Mutating a minibinder against a Streptomyces RelE/ParE family toxin

The target was a type II toxin-antitoxin system RelE/ParE family toxin from Streptomyces.

Target sequence: MNDQQAPDPEWAWEYGAEPDWVVGDLPKEGRAAAEEVARELVVLASLGQDPGEGADVTNPQGLRVIAIGSLMVWYQVIDYRKRVYVQRVTWLG

Starting minibinder sequence: MSRSRELLLKLAKLAKKGAKNFSTDIVDEYIDVVEEMIEEDDLDESDRKTVEKLIKELRKLVKKDDIDSEDRNQIALIMAEILDLLRRRIKR

In silico complex, binder last:
């Protein structure tokens, strides 16, 4: 059998706080972009990958950031829970 | 572009830079920019007090003799929290 597998369906993402608090005052395109990033992070995490920036490789559960255009997403990847937690979103557009 | 938006973009760059390569100098510069932003009259008193409290927490953390990985994570979270509050509350 080959080693390649589909993404683990147990992986999901959640907001780390109430969604209205994290993204409620973003424009629709900002919220949609943040959630698309979250879905992409889930797929990557389920494959053992994490494109975000973080200074401390000794804390894999630490806060990371990914910035795309006018959007910054601050998140944590908690492997034993199979979750990506979106903690803050900054929309600069 | 307004001065407030210019400063907000600078905060975002500093927070990202600090997450990539932690430095107390970056945190100190971040605090300086935040302090400039809250001197404007647009931020209400409740939010101003919240930001000042978060700045105090940042200063306490960066003064430690040994800033470990948990401290750096807490610093990053506080910086992200300040950035998010200012983005939400600063009027044009």
């Amino acid at each position: 059998m080959n080693d390649q597998q589909a993404p683990d369906p147990e992986w999901a993402w959640e907001y780390g706080a109430e969604p209205d608090w994290v993204v409620g005052d973003l424009p629709k395109e900002g919220r949609a972009a943040a959630e698309e990033v979250a879905r992409e992070l889930v797929v990557l995490a389920s494959l053992g990958q994490d494109p975000g920036e973080g200074a401390d490789v000794t804390n894999p559960q630490g806060l990371r950031v990914i910035a795309i255009g006018s959007l910054m997403v601050w998140y944590q990847v908690i492997d034993y829970r199979k979750r990506v937690y979106v903690q803050r979103v900054t929309w600069l557009g | 572009m307004s001065r407030s938006r210019e400063l907000l973009l600078k905060l975002a760059k500093l927070a990202k830079k600090g997450a990539k390569n932690f430095s107390t100098d970056i945190v100190d510069e971040y605090i300086d920019v935040v302090e400039e932003m809250i001197e404007e009259d647009d931020l209400d008193e409740s939010d101003r007090k919240t930001v000042e409290k978060l700045i105090k927490e940042l200063r306490k953390l960066v003064k430690k003799d040994d800033i470990d990985s948990e401290d750096r994570n807490q610093i990053a979270l506080i910086m992200a929290e300040i950035l998010d509050l200012l983005r939400r509350r600063i009027k044009r």

All structures, and all gains, losses and neutral effects, were computed rather than measured.

In the first trial, E81->D in the binder's fourth helix was predicted to favor interaction with the target. The starting design could not be placed reliably on the toxin, so there were no earlier contacts to compare. The aspartate formed a salt bridge with target R88. Since both side chains are acidic, the shorter reach probably mattered. This variant became the working design.

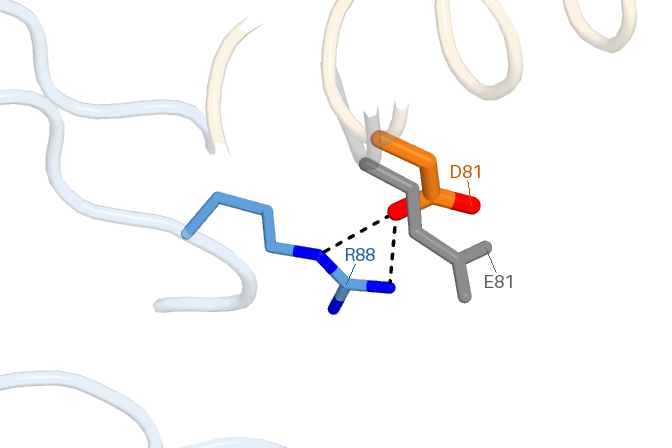
E81->D beside target R88, with the old side chain gray, the new one orange and target residues blue. Only one of the repeated predictions is pictured each time, with dashes for its possible hydrogen bonds; the text goes by what most predictions agree on, which may be fewer bonds.

Predicted affinity improved greatly after D84->N, one turn along the same helix. The aspartate had only grazed target W21 and V89, whereas the asparagine hydrogen-bonded to the backbone of target V89 and to T90, and packed against T90. An amide can donate hydrogen bonds where a carboxylate cannot, which likely suited this strand. Binder R87 also gained a hydrogen bond to the backbone of target W91, while binder L9 left target L92. The mutation was kept.

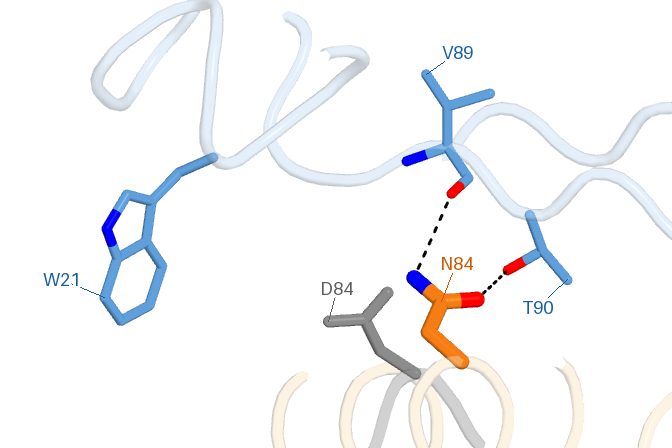
D84->N with target W21, V89 and T90.

Together, A15->W in the first helix and R72->Y in the fourth were expected to weaken binding severely. The alanine had rested on target W74, and the tryptophan reached target L63 and V65 as well. The tyrosine replaced a salt bridge to target D56 with simple packing. Other contacts appeared, but binder N84 stopped packing against target T90. Crowding, the lost charge pair or both could have been responsible, and neither mutation was retained.

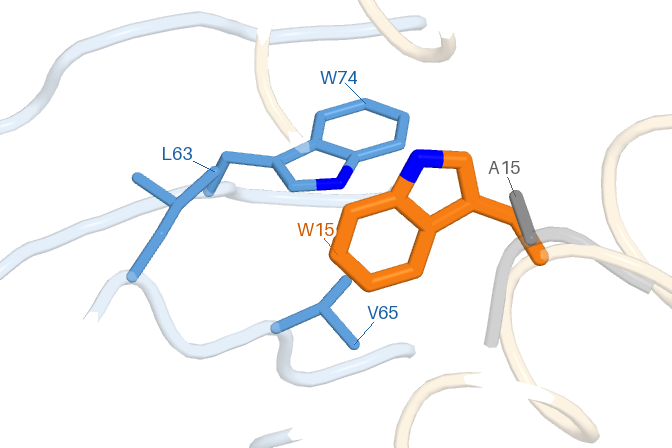
A15->W with target L63, V65 and W74.

Relative to the working design, N73->Q in the fourth helix seemed to disfavor the modelled complex. The glutamine preserved the hydrogen bond to the backbone of target L63, added one to target Q76, and packed against L63 instead of G62. Binder A12, meanwhile, lost contact with target M72. The longer side chain may have nudged the binder out of position, and the asparagine stayed.

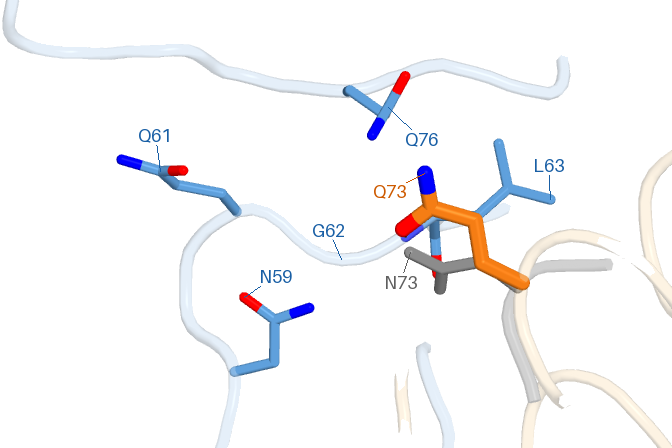
N73->Q with target G62, L63 and Q76.

With S69->P, near the start of the fourth helix, the predicted interaction was essentially unaffected. Proline still lay against N59 in a target loop but could not make the serine's hydrogen bond to it. Binder N73 picked up a bond to that same residue, perhaps compensating. The proline was not adopted.

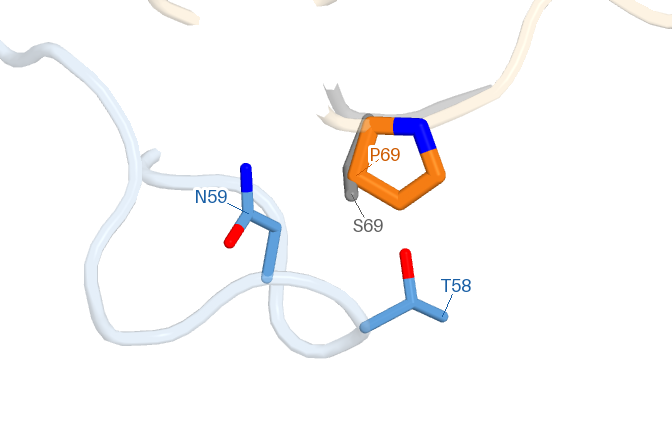
S69->P with target T58 and N59.

Computed affinity rose after A19->V in the first helix. The alanine had scarcely reached target E53, G54, A55 and V65, while the valine settled against target R64, V65 and W74. A modestly larger, branched side chain apparently filled space over this largely nonpolar patch of sheet. The valine joined the working design.

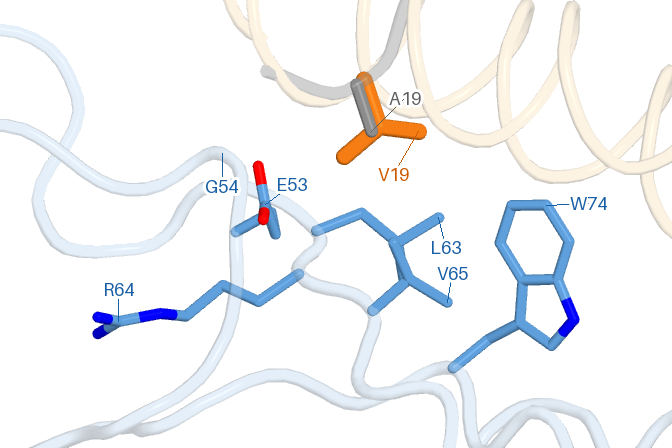
A19->V with target R64, V65, W74 and their neighbors.

S69->D was expected to leave binding as it was. Serine and aspartate both leaned on target N59, and the added charge found no salt-bridge partner. The working design kept its serine.

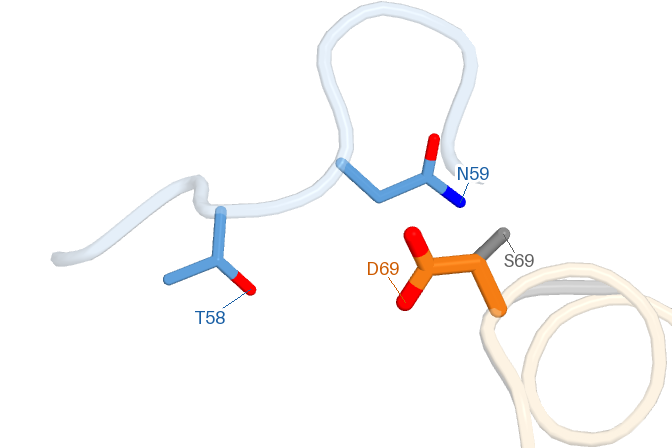
S69->D with target T58 and N59.

Compared with the working design, L77->Q in the fourth helix was predicted to disfavor complex formation. The leucine had packed against target L63 and R88, and the glutamine hardly reached either. A polar amide was presumably a poor partner for a leucine and the aliphatic stem of an arginine. Binder L8 gained contact with target L92, but the mutation was dropped.

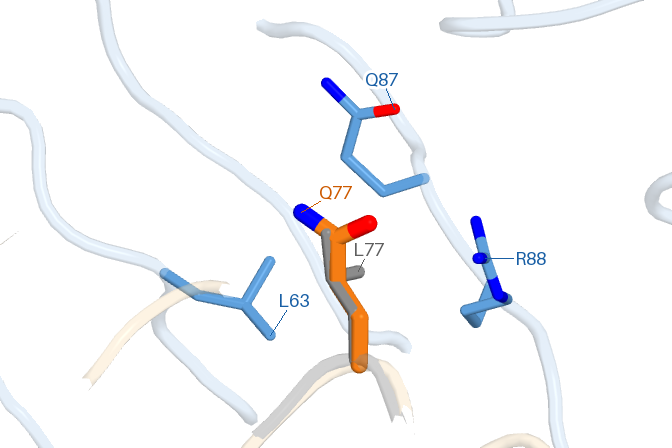
L77->Q with target L63, Q87 and R88.

With A15->I and K16->M together in the first helix, the modelled interaction was strongly disfavored. The isoleucine still touched target W74, and the methionine added target E53 to the lysine's contacts with V65 and M72. Despite further gains by binder V19 and S69, binder A80 lost its packing against target R88, as did binder R87 against target W91. Extra bulk on the first helix may have shifted the fourth, though the two mutations could not be judged separately. Both were discarded.

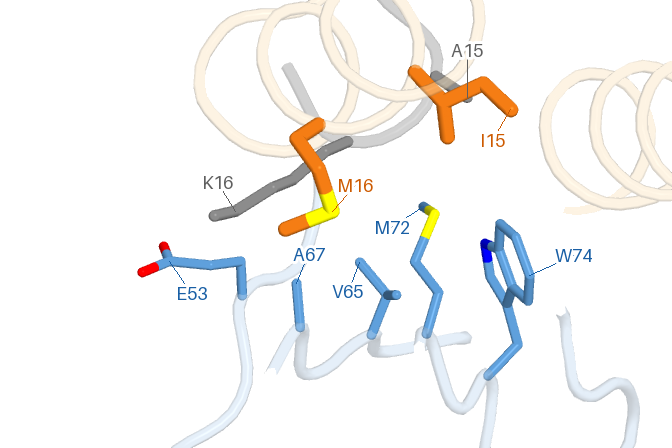
A15->I and K16->M with target E53, V65, M72 and W74.

Predicted affinity was about the same after R72->L. In the working design at this stage, the arginine merely brushed target N59, and the leucine found no lasting partner. Binder L8 and A12 gained contact with target L92, while binder V19 lost target W74. The arginine remained, although its earlier salt bridge now looked dispensable.

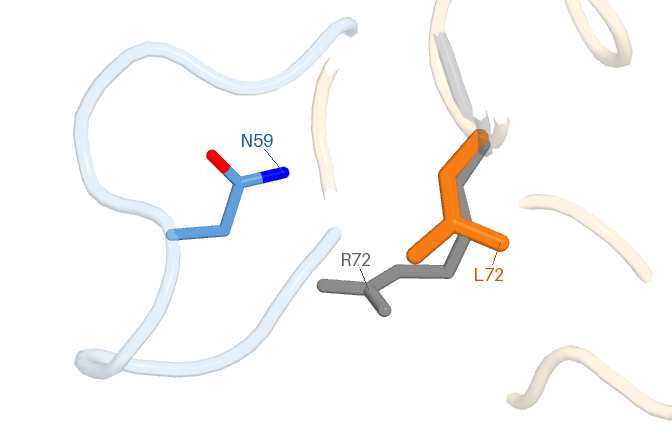
R72->L with target N59.

S69->D combined with A76->G, both in the fourth helix, was expected to improve binding. Position 69 stayed against target N59, while the glycine gave up the alanine's packing on target L63 and only skimmed L63 and W74. New contacts formed from binder L8, V19 and L77 to target L92, L63 and Q87, respectively. Because S69->D alone had been neutral in the same design, the gain pointed to the glycine, by itself or in concert with the aspartate. Removing a methyl group may have let the helices settle closer to the sheet. Both mutations were carried forward.

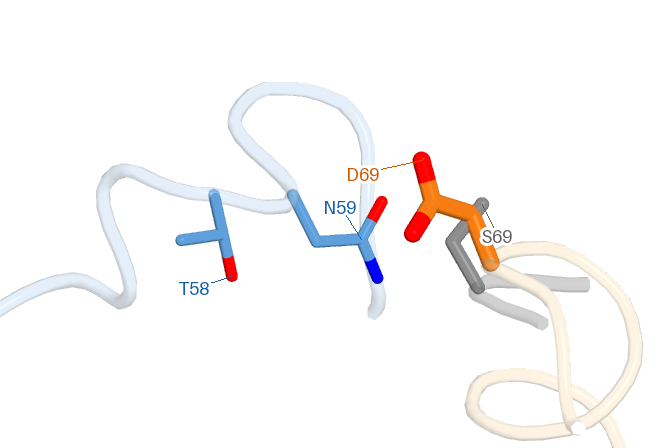
S69->D beside target T58 and N59.

Against this new working design, A80->N in the fourth helix seemed to disfavor the computed complex heavily. Both residues packed against target W74 and R88, but binder L8 lost target L92 and binder N84 no longer packed against target T90. Burying a polar amide there without a hydrogen-bond partner was a plausible cost. The alanine stayed.

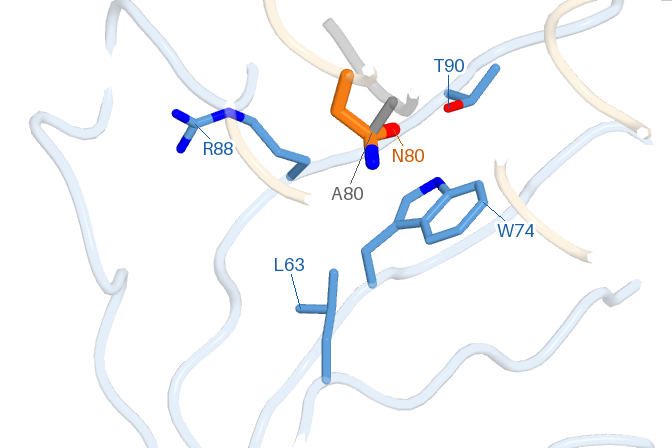
A80->N with target L63, W74, R88 and T90.

Under I78->A, also in the fourth helix, the predicted interaction was largely unaffected. Neither side chain made a persistent contact with the target, which probably explained the indifference. The isoleucine was left in place.

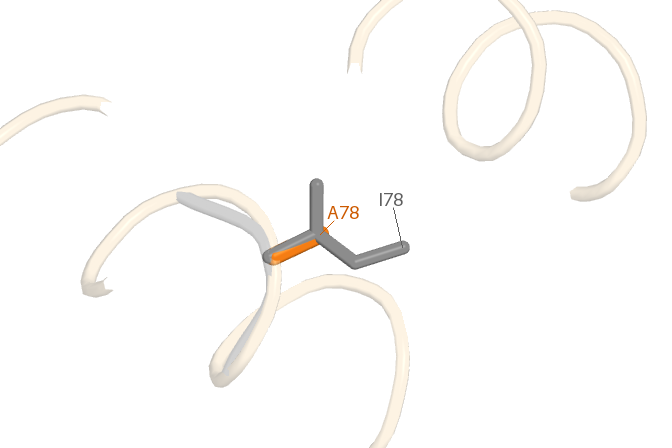
I78->A, with no target residue near enough to be drawn.

Modelled affinity hardly changed after A80->V. The valine kept the contacts with target W74 and R88. Binder K16 gained target M72, while binder L8 and V19 lost target L92 and V65, respectively. Valine is close to asparagine in size, so its tolerance suggested that polarity or shape had been the asparagine's problem. It was not adopted.

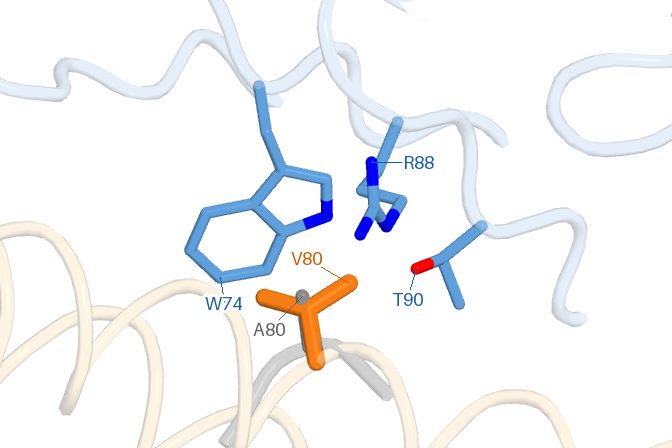
A80->V with target W74, R88 and T90.

L8->F in the first helix was expected to make little difference to binding. Either side chain lay against target L92, and binder L83 exchanged target T90 for W74. The ring apparently offered nothing beyond the leucine, which was retained.

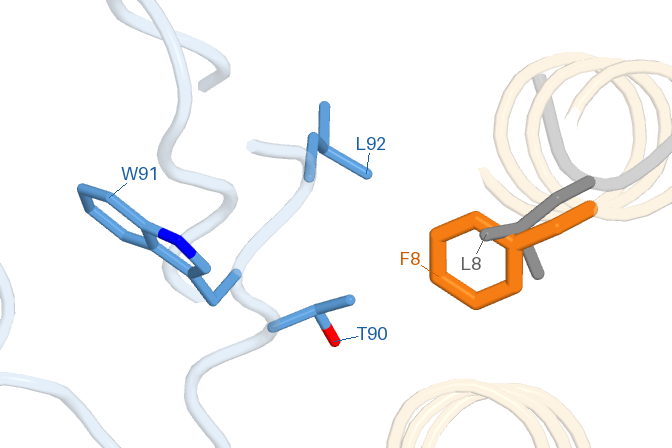
L8->F with target T90, W91 and L92.

Relative to the working design, K20->R in the first helix left predicted complex formation much as it was. The lysine had rested on target G54, whereas the arginine engaged target E53 through packing, a backbone hydrogen bond and a salt bridge. These richer contacts did not explain the neutral result, and the lysine stayed.

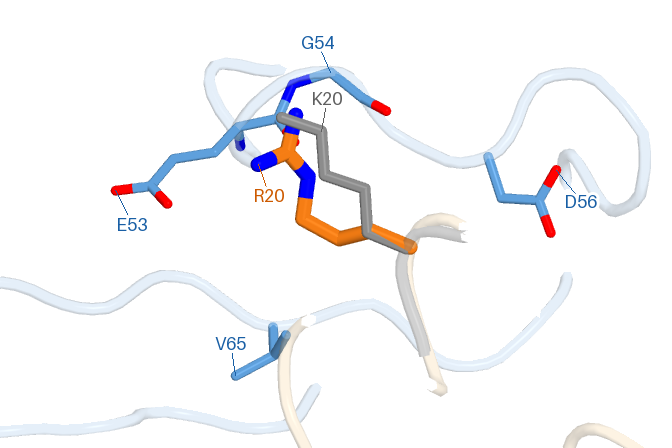
K20->R with target E53, G54, D56 and V65.

With K20->I, the computed interaction was again about the same. The isoleucine packed against target E53 instead of G54. Losing the positive charge at no evident cost suggested that this position was permissive. The mutation was not kept.

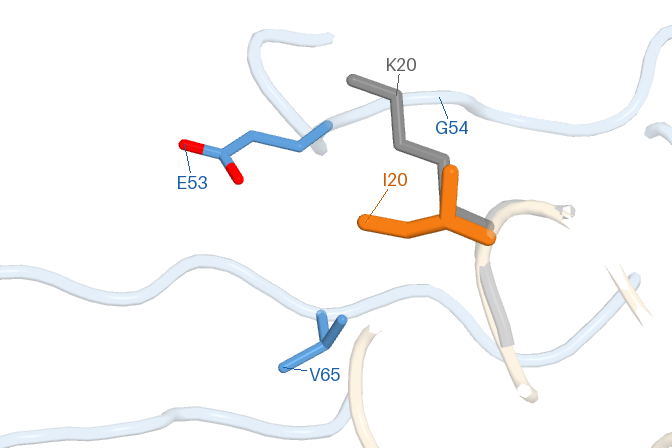
K20->I with target E53, G54 and V65.

The best design overall carried A19->V, S69->D, A76->G, E81->D and D84->N. It was predicted to bind far better than the starting design, with a confidently modelled interface.

Final sequence: MSRSRELLLKLAKLAKKGVKNFSTDIVDEYIDVVEEMIEEDDLDESDRKTVEKLIKELRKLVKKDDIDDEDRNQIGLIMADILNLLRRRIKR

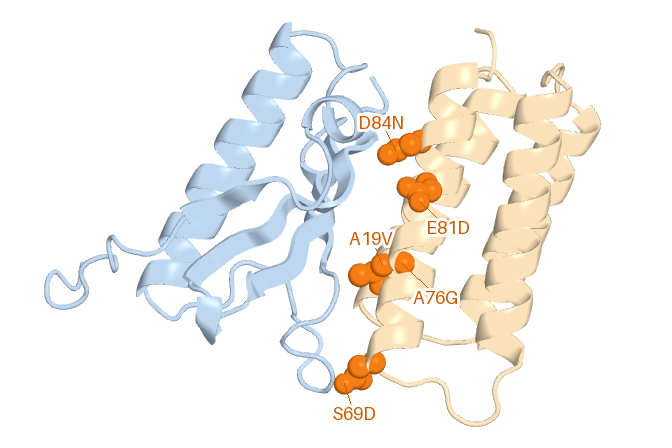
The whole final complex, with the target pale blue, the binder pale orange and side chains that differ from the start as orange spheres.

The predictions favored a binder that laid its first and fourth helices over the target's nonpolar patch around L63, V65 and W74. On the binder, that called for valine at 19, leucine at 77, a compact nonpolar residue such as alanine or valine at 80, and very small residues at 15 and 76, with glycine at 76 tested only alongside D69. Binder L8, A12, K16 and L83 extended the packing to target L92, M72, V65 and T90, respectively.

Around that core, the predictions preferred short polar side chains on the binder: N84 for the target strand at V89 and T90, D81 for target R88, and N73 for the backbone of target L63. Binder R5 and R87 bonded to the backbone of target L92 and W91, and binder R88 paired with target D25, though none of these was varied. Binder R72 paired with target D56 in the final model, but like positions 8, 20, 69 and 78 it had tolerated a single substitution. The changes to avoid, by these predictions, were polar amides at binder positions 77 and 80, the longer glutamine at 73, and probably bulk at 15, which was only ever tried with a second mutation.